Designing a minibinder against a bacterial endonuclease

This site, on an endonuclease from Pseudomonadota, posed a mixed chemical problem. It presented aromatic rings, positively charged lysines and arginines, and exposed backbone. A binder had to cover the rings without stranding charged or hydrogen-bonding groups away from water. All complexes described here were modelled, and every binding outcome is a prediction drawn from them.

Target sequence: MDGRDKPDHDDGALAGFSPQPHPAPMKQKGGWVYIMTNRSNGTLYIGVTSDLGRRVHEHREGLIAGFTRQYGLKRLVWYEWHDEIEAAIQRETSMKRWYRAYKTRTIMARNPDWNDLYEELA

Starting binder sequence: EELDLKPETEEERKQLEEIIKFGKENGMMKILVAMAKSMAGIDDSDKIEMMLDYVEKMKKQIEKAKQ

A model of the two together, with the target as the first chain:
């Protein structure tokens, strides 16, 4: 159980679901689907990660090269946990195909004021 | 290769047409396709706006080079 663990220890929170009924000693890797923006109804970026706090911190500090840094996408406005990373990836893929209006409705249903949710991740 | 972007309004459709026209007229379609692929995760409406901004900047550069 040692030695060769991946450098990123992607332990997800298992909030809101029952553990697997079989083995209890192993943690399952989950994932977060999340949406970043730069302002209310601004530029939208959808991503997936095994460690939401770290990934959003990287966005906020401009540590991820590319268009998210160029356009200052530093505000976390929506996120969703999935018990398996494959499910999170599938959800992200589906959401990327949505019309913009559906993405903004999804955000506003839980975050009507487009507040930065980063502080609640503490 | 073609741009796999989904415009949602008539204005966005016209903007996408302008981007494609520019790419074809200036032999830049491969660059524009690569740019769109590099914006994975960005909403398509935002991609169109960003790419149009790029195209407008390139038009200015091309016009300056003619002077």
């Amino acid at each position: 159980m040692d030695g060769r663990d991946k450098p990123d220890h992607d332990d997800g929170a298992l909030a809101g679901f029952s553990p697997q009924p079989h083995p209890a000693p192993m943690k399952q890797k989950g994932g977060w689907v999340y949406i970043m923006t730069n302002r209310s109804n601004g530029t939208l970026y959808i991503g997936v990660t095994s460690d939401l706090g770290r990934r959003v911190h990287e966005h906020r500090e401009g540590l991820i090269a590319g268009f998210t840094r160029q356009y200052g996408l530093k505000r976390l406005v929506w996120y969703e946990w999935h018990d398996e990373i494959e499910a999170a990836i599938q959800r992200e893929t589906s959401m990327k195909r949505w019309y913009r209006a559906y993405k903004t409705r999804t955000i506003m249903a839980r975050n009507p004021d487009w507040n930065d949710l980063y502080e609640e991740l503490a | 290769e073609e741009l796999d972007l989904k415009p949602e309004t008539e204005e966005e459709r016209k903007q996408l047409e302008e981007i494609i026209k520019f790419g074809k007229e200036n032999g830049m379609m491969k660059i524009l396709v690569a740019m769109a692929k590099s914006m994975a995760g960005i909403d398509d409406s935002d991609k169109i706006e960003m790419m149009l901004d790029y195209v407008e900047k390139m038009k200015k550069q091309i016009e300056k080079a003619k002077q």

In the starting model, binder K6 and E8 lay against target Y99. M35 and M39 in the binder's second helix covered target F67, and M50 in its third met target Y71. Between these helices, binder G41 and D43 made backbone hydrogen bonds to target I46 and L44, while D43 and D46 paired with target R100. Each mutant altered the best binder so far, called the template, and was compared with it.

The first mutant, S38D with A40D and L52G, was expected to enhance affinity. In the binder's loop, A40 had only grazed target Y45, whereas D40 formed a salt bridge with target K96. D38 lay more fully against target F67 than serine had, and position 52 stayed off the interface. The new charge pair was a plausible cause, and all three mutations entered the template.

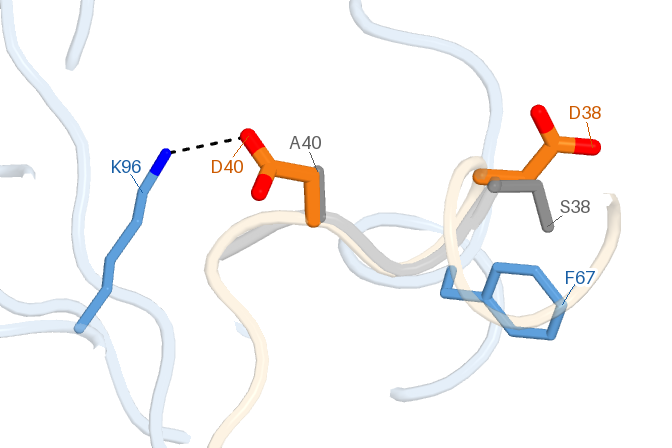
A40D and S38D near target K96 and F67, with old side chains gray, new ones orange and target residues blue. Here and below, any dashes link polar atoms that lie close in one sampled model; a bond that most other predictions lack is treated as absent in the text.

K37R with D38S left predicted affinity about the same, and the template stayed. Position 37 made no lasting contact, while both S38 and M35 drew back from target F67. Aspartate at 38 therefore seemed dispensable.

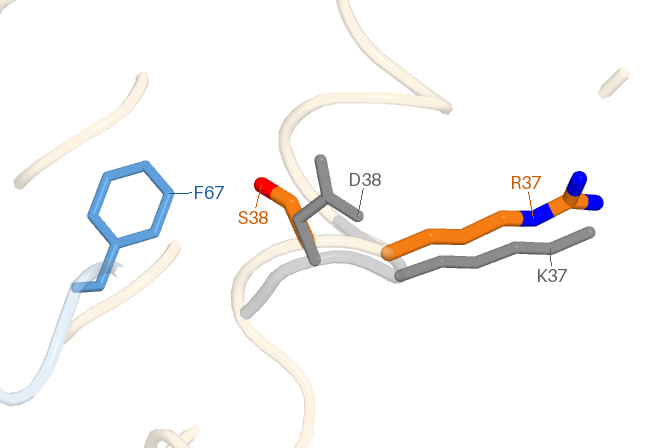
D38S and K37R, with target F67.

With D4P, A34Q and D40S, the modelled interaction got weaker. Position 34 was off the interface, but the other mutations removed the salt bridges from binder D4 to target R97 and from D40 to target K96. New contacts with target F67 and T68 apparently could not compensate.

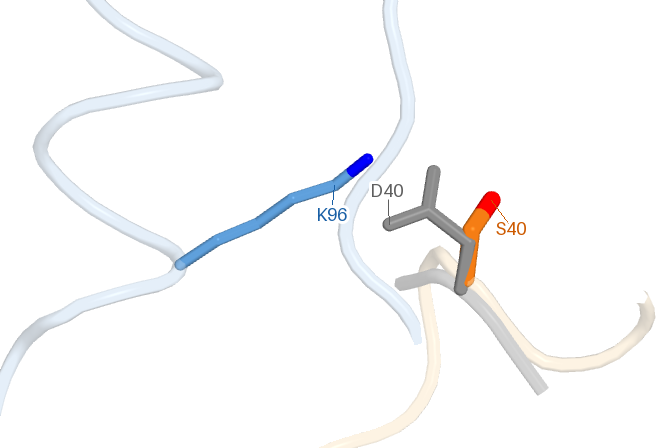
D40S beside target K96.

K6E with E8A was expected to reduce affinity greatly. E6 still touched target Y99 and removed a like-charge pairing with target R97, but lost the hydrogen bond to that arginine's backbone. A8 lost glutamate's contacts with target Y99 and R100, including another backbone hydrogen bond. These specific bonds may have mattered more than overall charge.

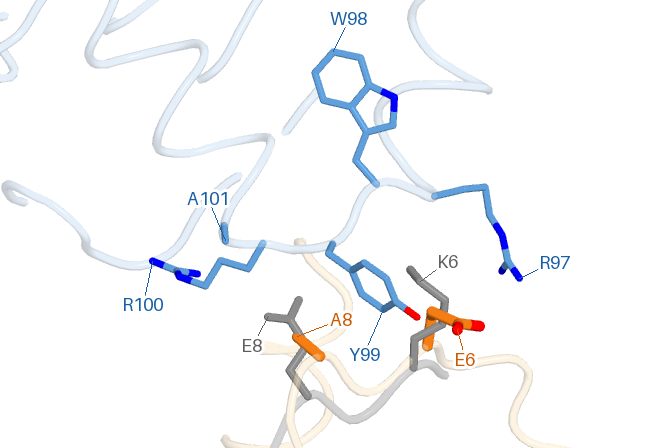
K6E and E8A beside target R97, Y99 and R100.

I42V with D43E made the modelled interaction much weaker, and no reliable binding position emerged. In the template, I42 rested on target T43 and Y45, and D43 bridged target R100 and K103. Both mutations conserved the chemistry while changing side-chain length, which suggested a tight geometric requirement.

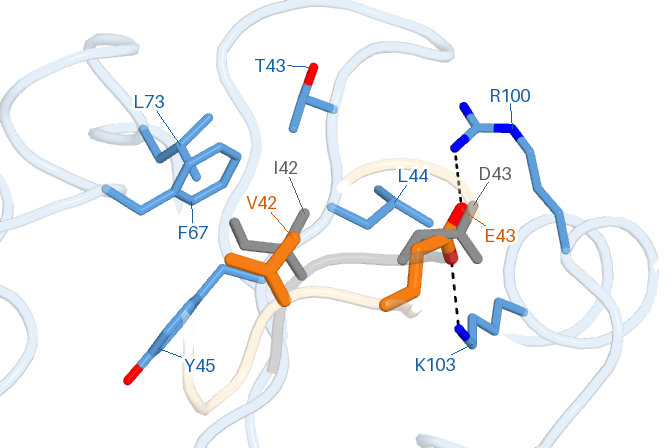
D43E and I42V near target Y45, R100 and K103.

The modelled interaction got stronger with A34Q and A36Y, which were carried forward. Neither position in the second helix touched the target consistently before or after, so contacts did not explain the gain.

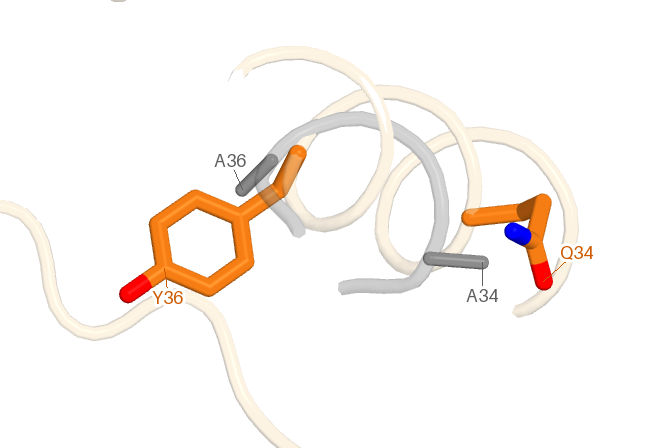
A34Q and A36Y, with no target residue close enough to draw.

E8Y with G41L was expected to reduce affinity sharply, and the binder's placement became uncertain. Tyrosine removed the carboxylate near target R100. Leucine added bulk where G41 had hydrogen-bonded to the backbone of target I46, an approach that may require glycine's small size and flexibility.

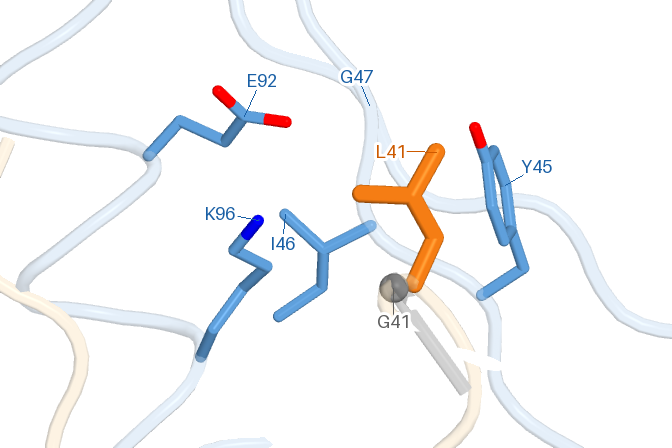
G41L laid onto the template's pose, near target Y45, I46 and K96.

For P7L with D43M, the modelled interaction was far weaker and the arrangement unreliable. P7 had no regular target contact, although it may have stiffened its loop. Methionine at 43 could not reproduce aspartate's salt bridges to target R100 and K103.

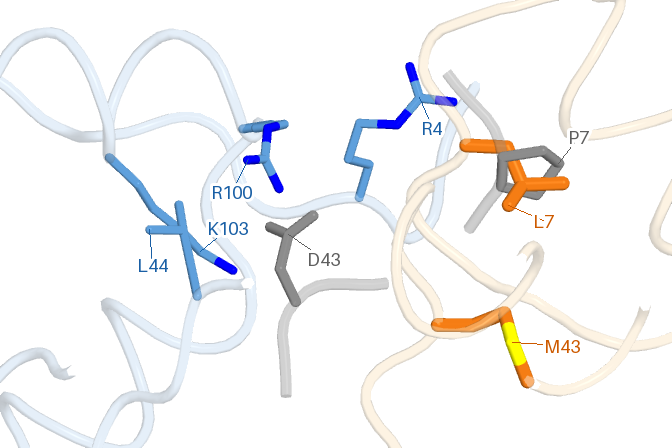
D43M and P7L laid onto the template's pose, with target R4, L44, R100 and K103.

M28L, D38M and Y54A together were expected to enhance affinity, and became part of the template. Only position 38 touched the target, lying against F67 before and after. Methionine's flexible, nonpolar chain should suit a phenyl ring better than a carboxylate does, though the other two mutations could also have contributed.

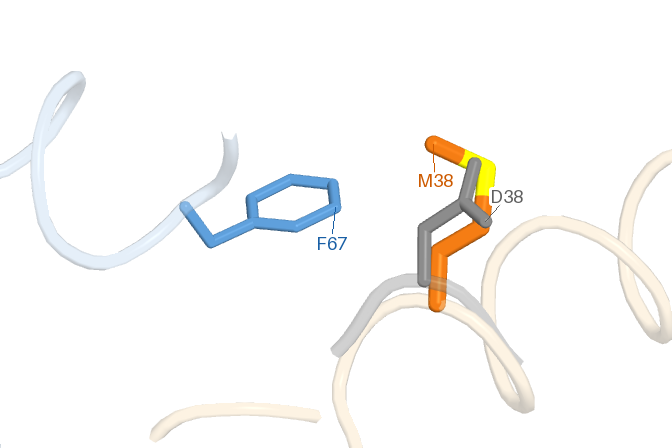
D38M beside target F67.

Combining D40Y, D43A and D44T weakened the modelled interaction greatly, leaving no trustworthy complex. Binder D44 had only brushed target K103, but D40 and D43 had supplied salt bridges to target K96, R100 and K103. Neutral replacements presumably left these charges without partners.

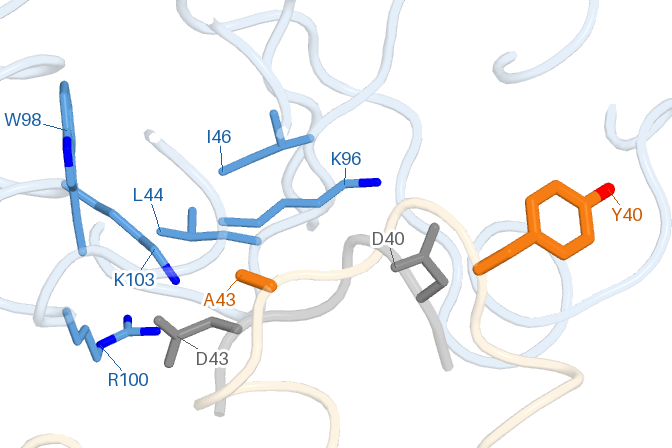
D43A and D40Y, with target K96, R100 and K103.

S45I with D46G was expected to reduce affinity substantially. I45 made fuller contact with target R100 than serine had. However, G46 lost the salt bridge to R100 and the hydrogen bond to the backbone of target L44, and scarcely reached target T43. Binder D43 also lost its bridge to target K103. Added nonpolar contact seemed a poor substitute for this polar network.

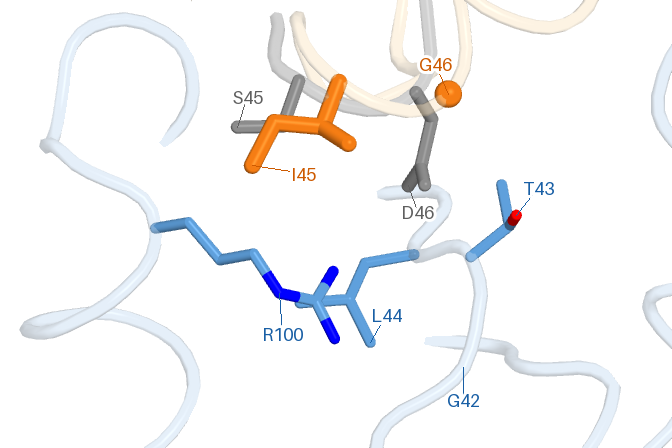
D46G and S45I near target T43, L44 and R100.

The modelled interaction also got much weaker with I42L, S45G and D46E, and no dependable pose was found. Leucine changed the branching of the residue on target Y45, and glycine may have loosened the third helix. Glutamate kept the charge at 46, but may have been too long to serve both target L44 and R100.

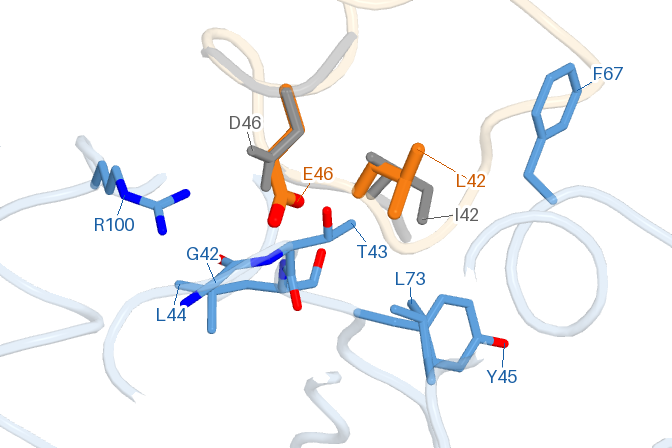
D46E and I42L laid onto the template's pose, near target L44, Y45 and R100.

Y36A, M38D and A54Y, each restoring an earlier residue, were expected to reduce affinity. Positions 36 and 54 remained off the interface, and D38 still touched target F67. The result agreed with the earlier gains without separating their causes.

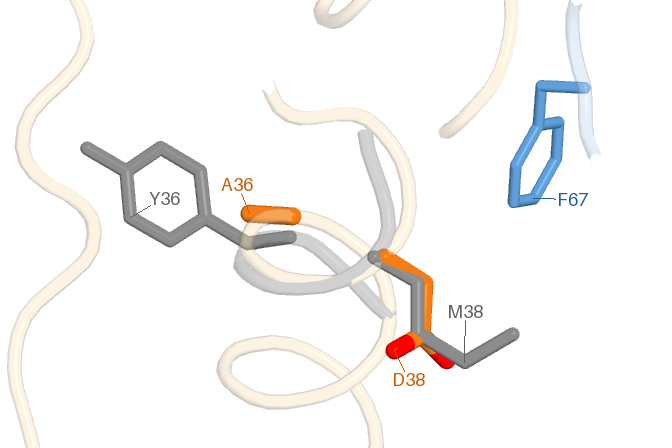
M38D and Y36A, with target F67.

With M39A and D40M, predicted affinity fell steeply. A39 still reached target F67, but binder M35 and M38 no longer did, suggesting that the methionines worked as a group. M40 merely skimmed target Y45 and K96, and the salt bridge was gone.

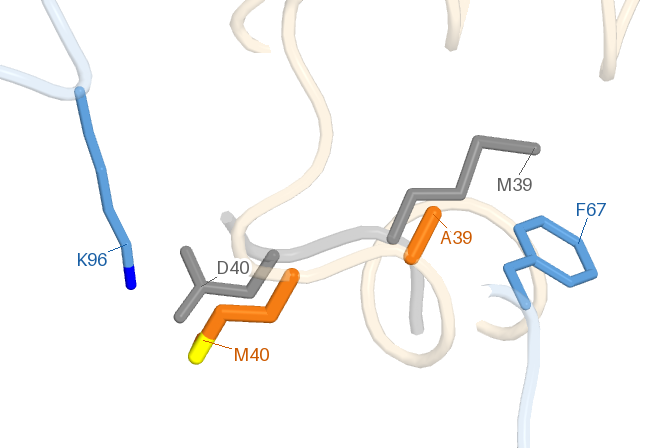
D40M and M39A, with target K96 and F67.

M38D with D40A made the modelled interaction much weaker. D38 hardly met target F67, and A40 gave up the bridge to target K96 for a glancing contact with Y45. The previous mutant containing M38D had suffered less, which pointed to the loss of D40, although the backgrounds differed.

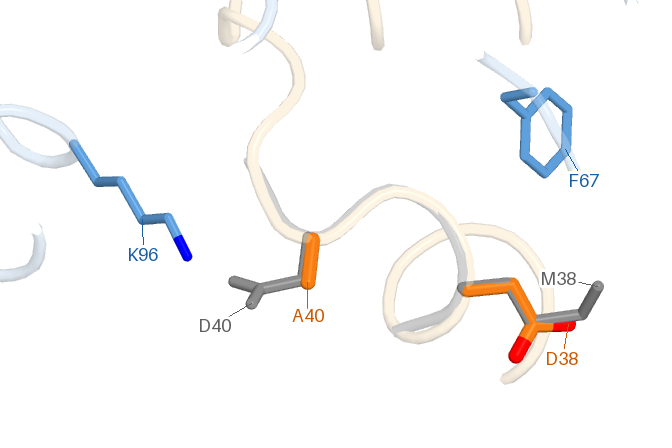
D40A and M38D, with target K96 and F67.

E8K, M35Q and D46V were expected to reduce affinity severely, and the binder could not be placed with confidence. Around target R100, one binder carboxylate became a positive charge and another became nonpolar. Glutamine also brought a polar group to the position that had covered target F67. Any of these could have been responsible.

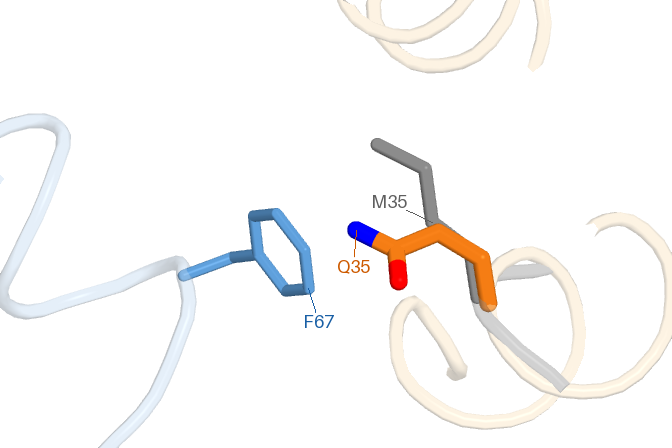
M35Q laid onto the template's pose, beside target F67.

E8F with G41V gave a far weaker modelled interaction, again without a credible pose. Phenylalanine's ring could not replace glutamate's hydrogen bonding near target R100, and valine may have crowded the backbone pairing with target I46. Since both replacements of G41 came with an aromatic residue at 8, the two effects remained entangled.

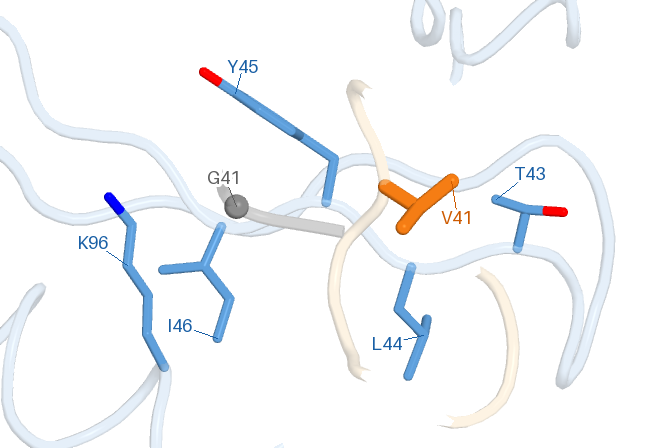
G41V laid onto the template's pose, near target Y45, I46 and K96.

Predicted affinity dropped sharply with K6M, E8Q and D43H, and the binding mode was left in doubt. Methionine lacked lysine's amino group for bonding to the backbone of target R97. Glutamine and histidine remained polar, but removed the negative charges that had faced target R100 and K103.

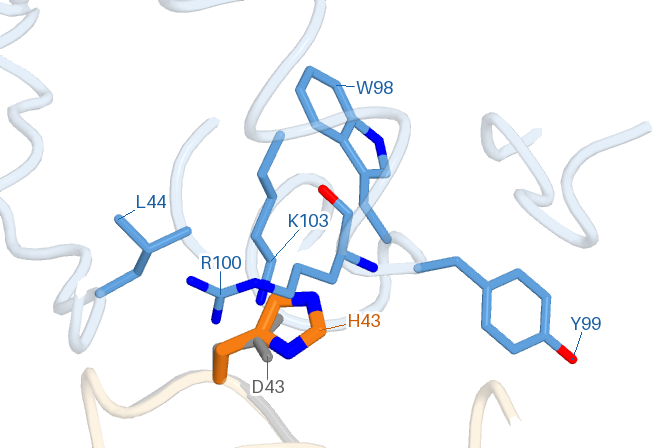
D43H laid onto the template's pose, near target L44, R100 and K103.

D46W, M50F and D53G were expected to reduce affinity greatly, with no convincing placement of the binder. Tryptophan put a bulky ring where aspartate had engaged target T43, L44 and R100. Phenylalanine replaced the pliable methionine on target Y71, which D53 had only grazed. Crowding and the lost salt bridge were both plausible causes.

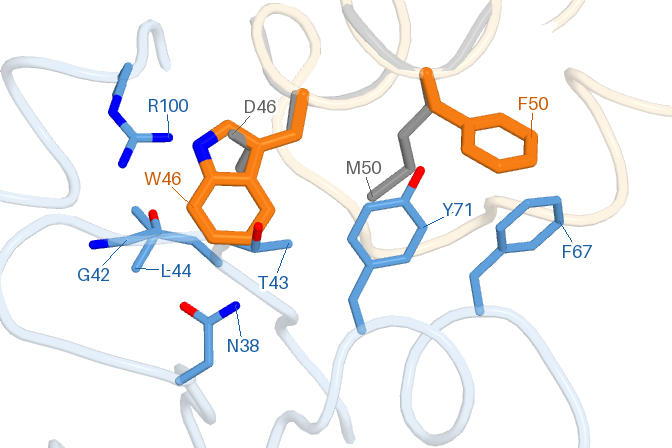
D46W and M50F laid onto the template's pose, near target L44, Y71 and R100.

The best design was therefore the template completed by M28L, D38M and Y54A, which retained A34Q, A36Y, A40D and L52G. Its interface was modelled with confidence, and its predicted affinity was far above that of the starting binder.

Final binder sequence: EELDLKPETEEERKQLEEIIKFGKENGLMKILVQMYKMMDGIDDSDKIEMMGDAVEKMKKQIEKAKQ

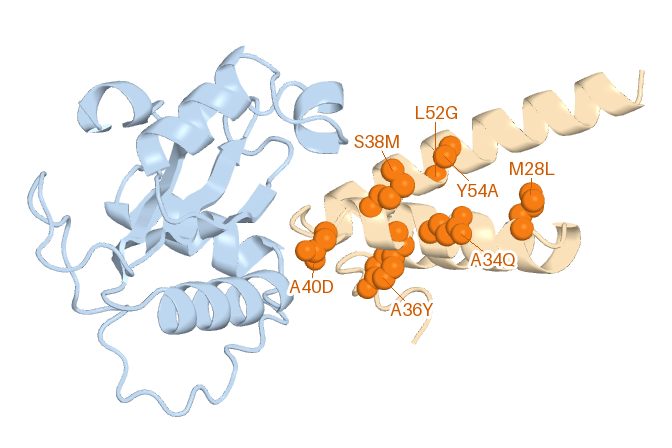
The final complex, with the target pale blue, the binder pale orange and side chains changed from the start shown as orange spheres.

The predictions favored short acidic side chains at binder positions 40, 43 and 46, facing target K96, R100 and K103. They also favored G41 for backbone pairing with target I46, I42 against target Y45, and K6 and E8 for hydrogen bonds to the backbone around target Y99. The rings of target F67 and Y71 were best served by flexible nonpolar chains, the methionines at binder positions 35, 38, 39 and 50. Because mutations always came in groups, each preference remained an inference. The changes to avoid were removing the interface carboxylates, lengthening those at 43 and 46, adding bulk at 41, and making the cover over target F67 smaller or more polar.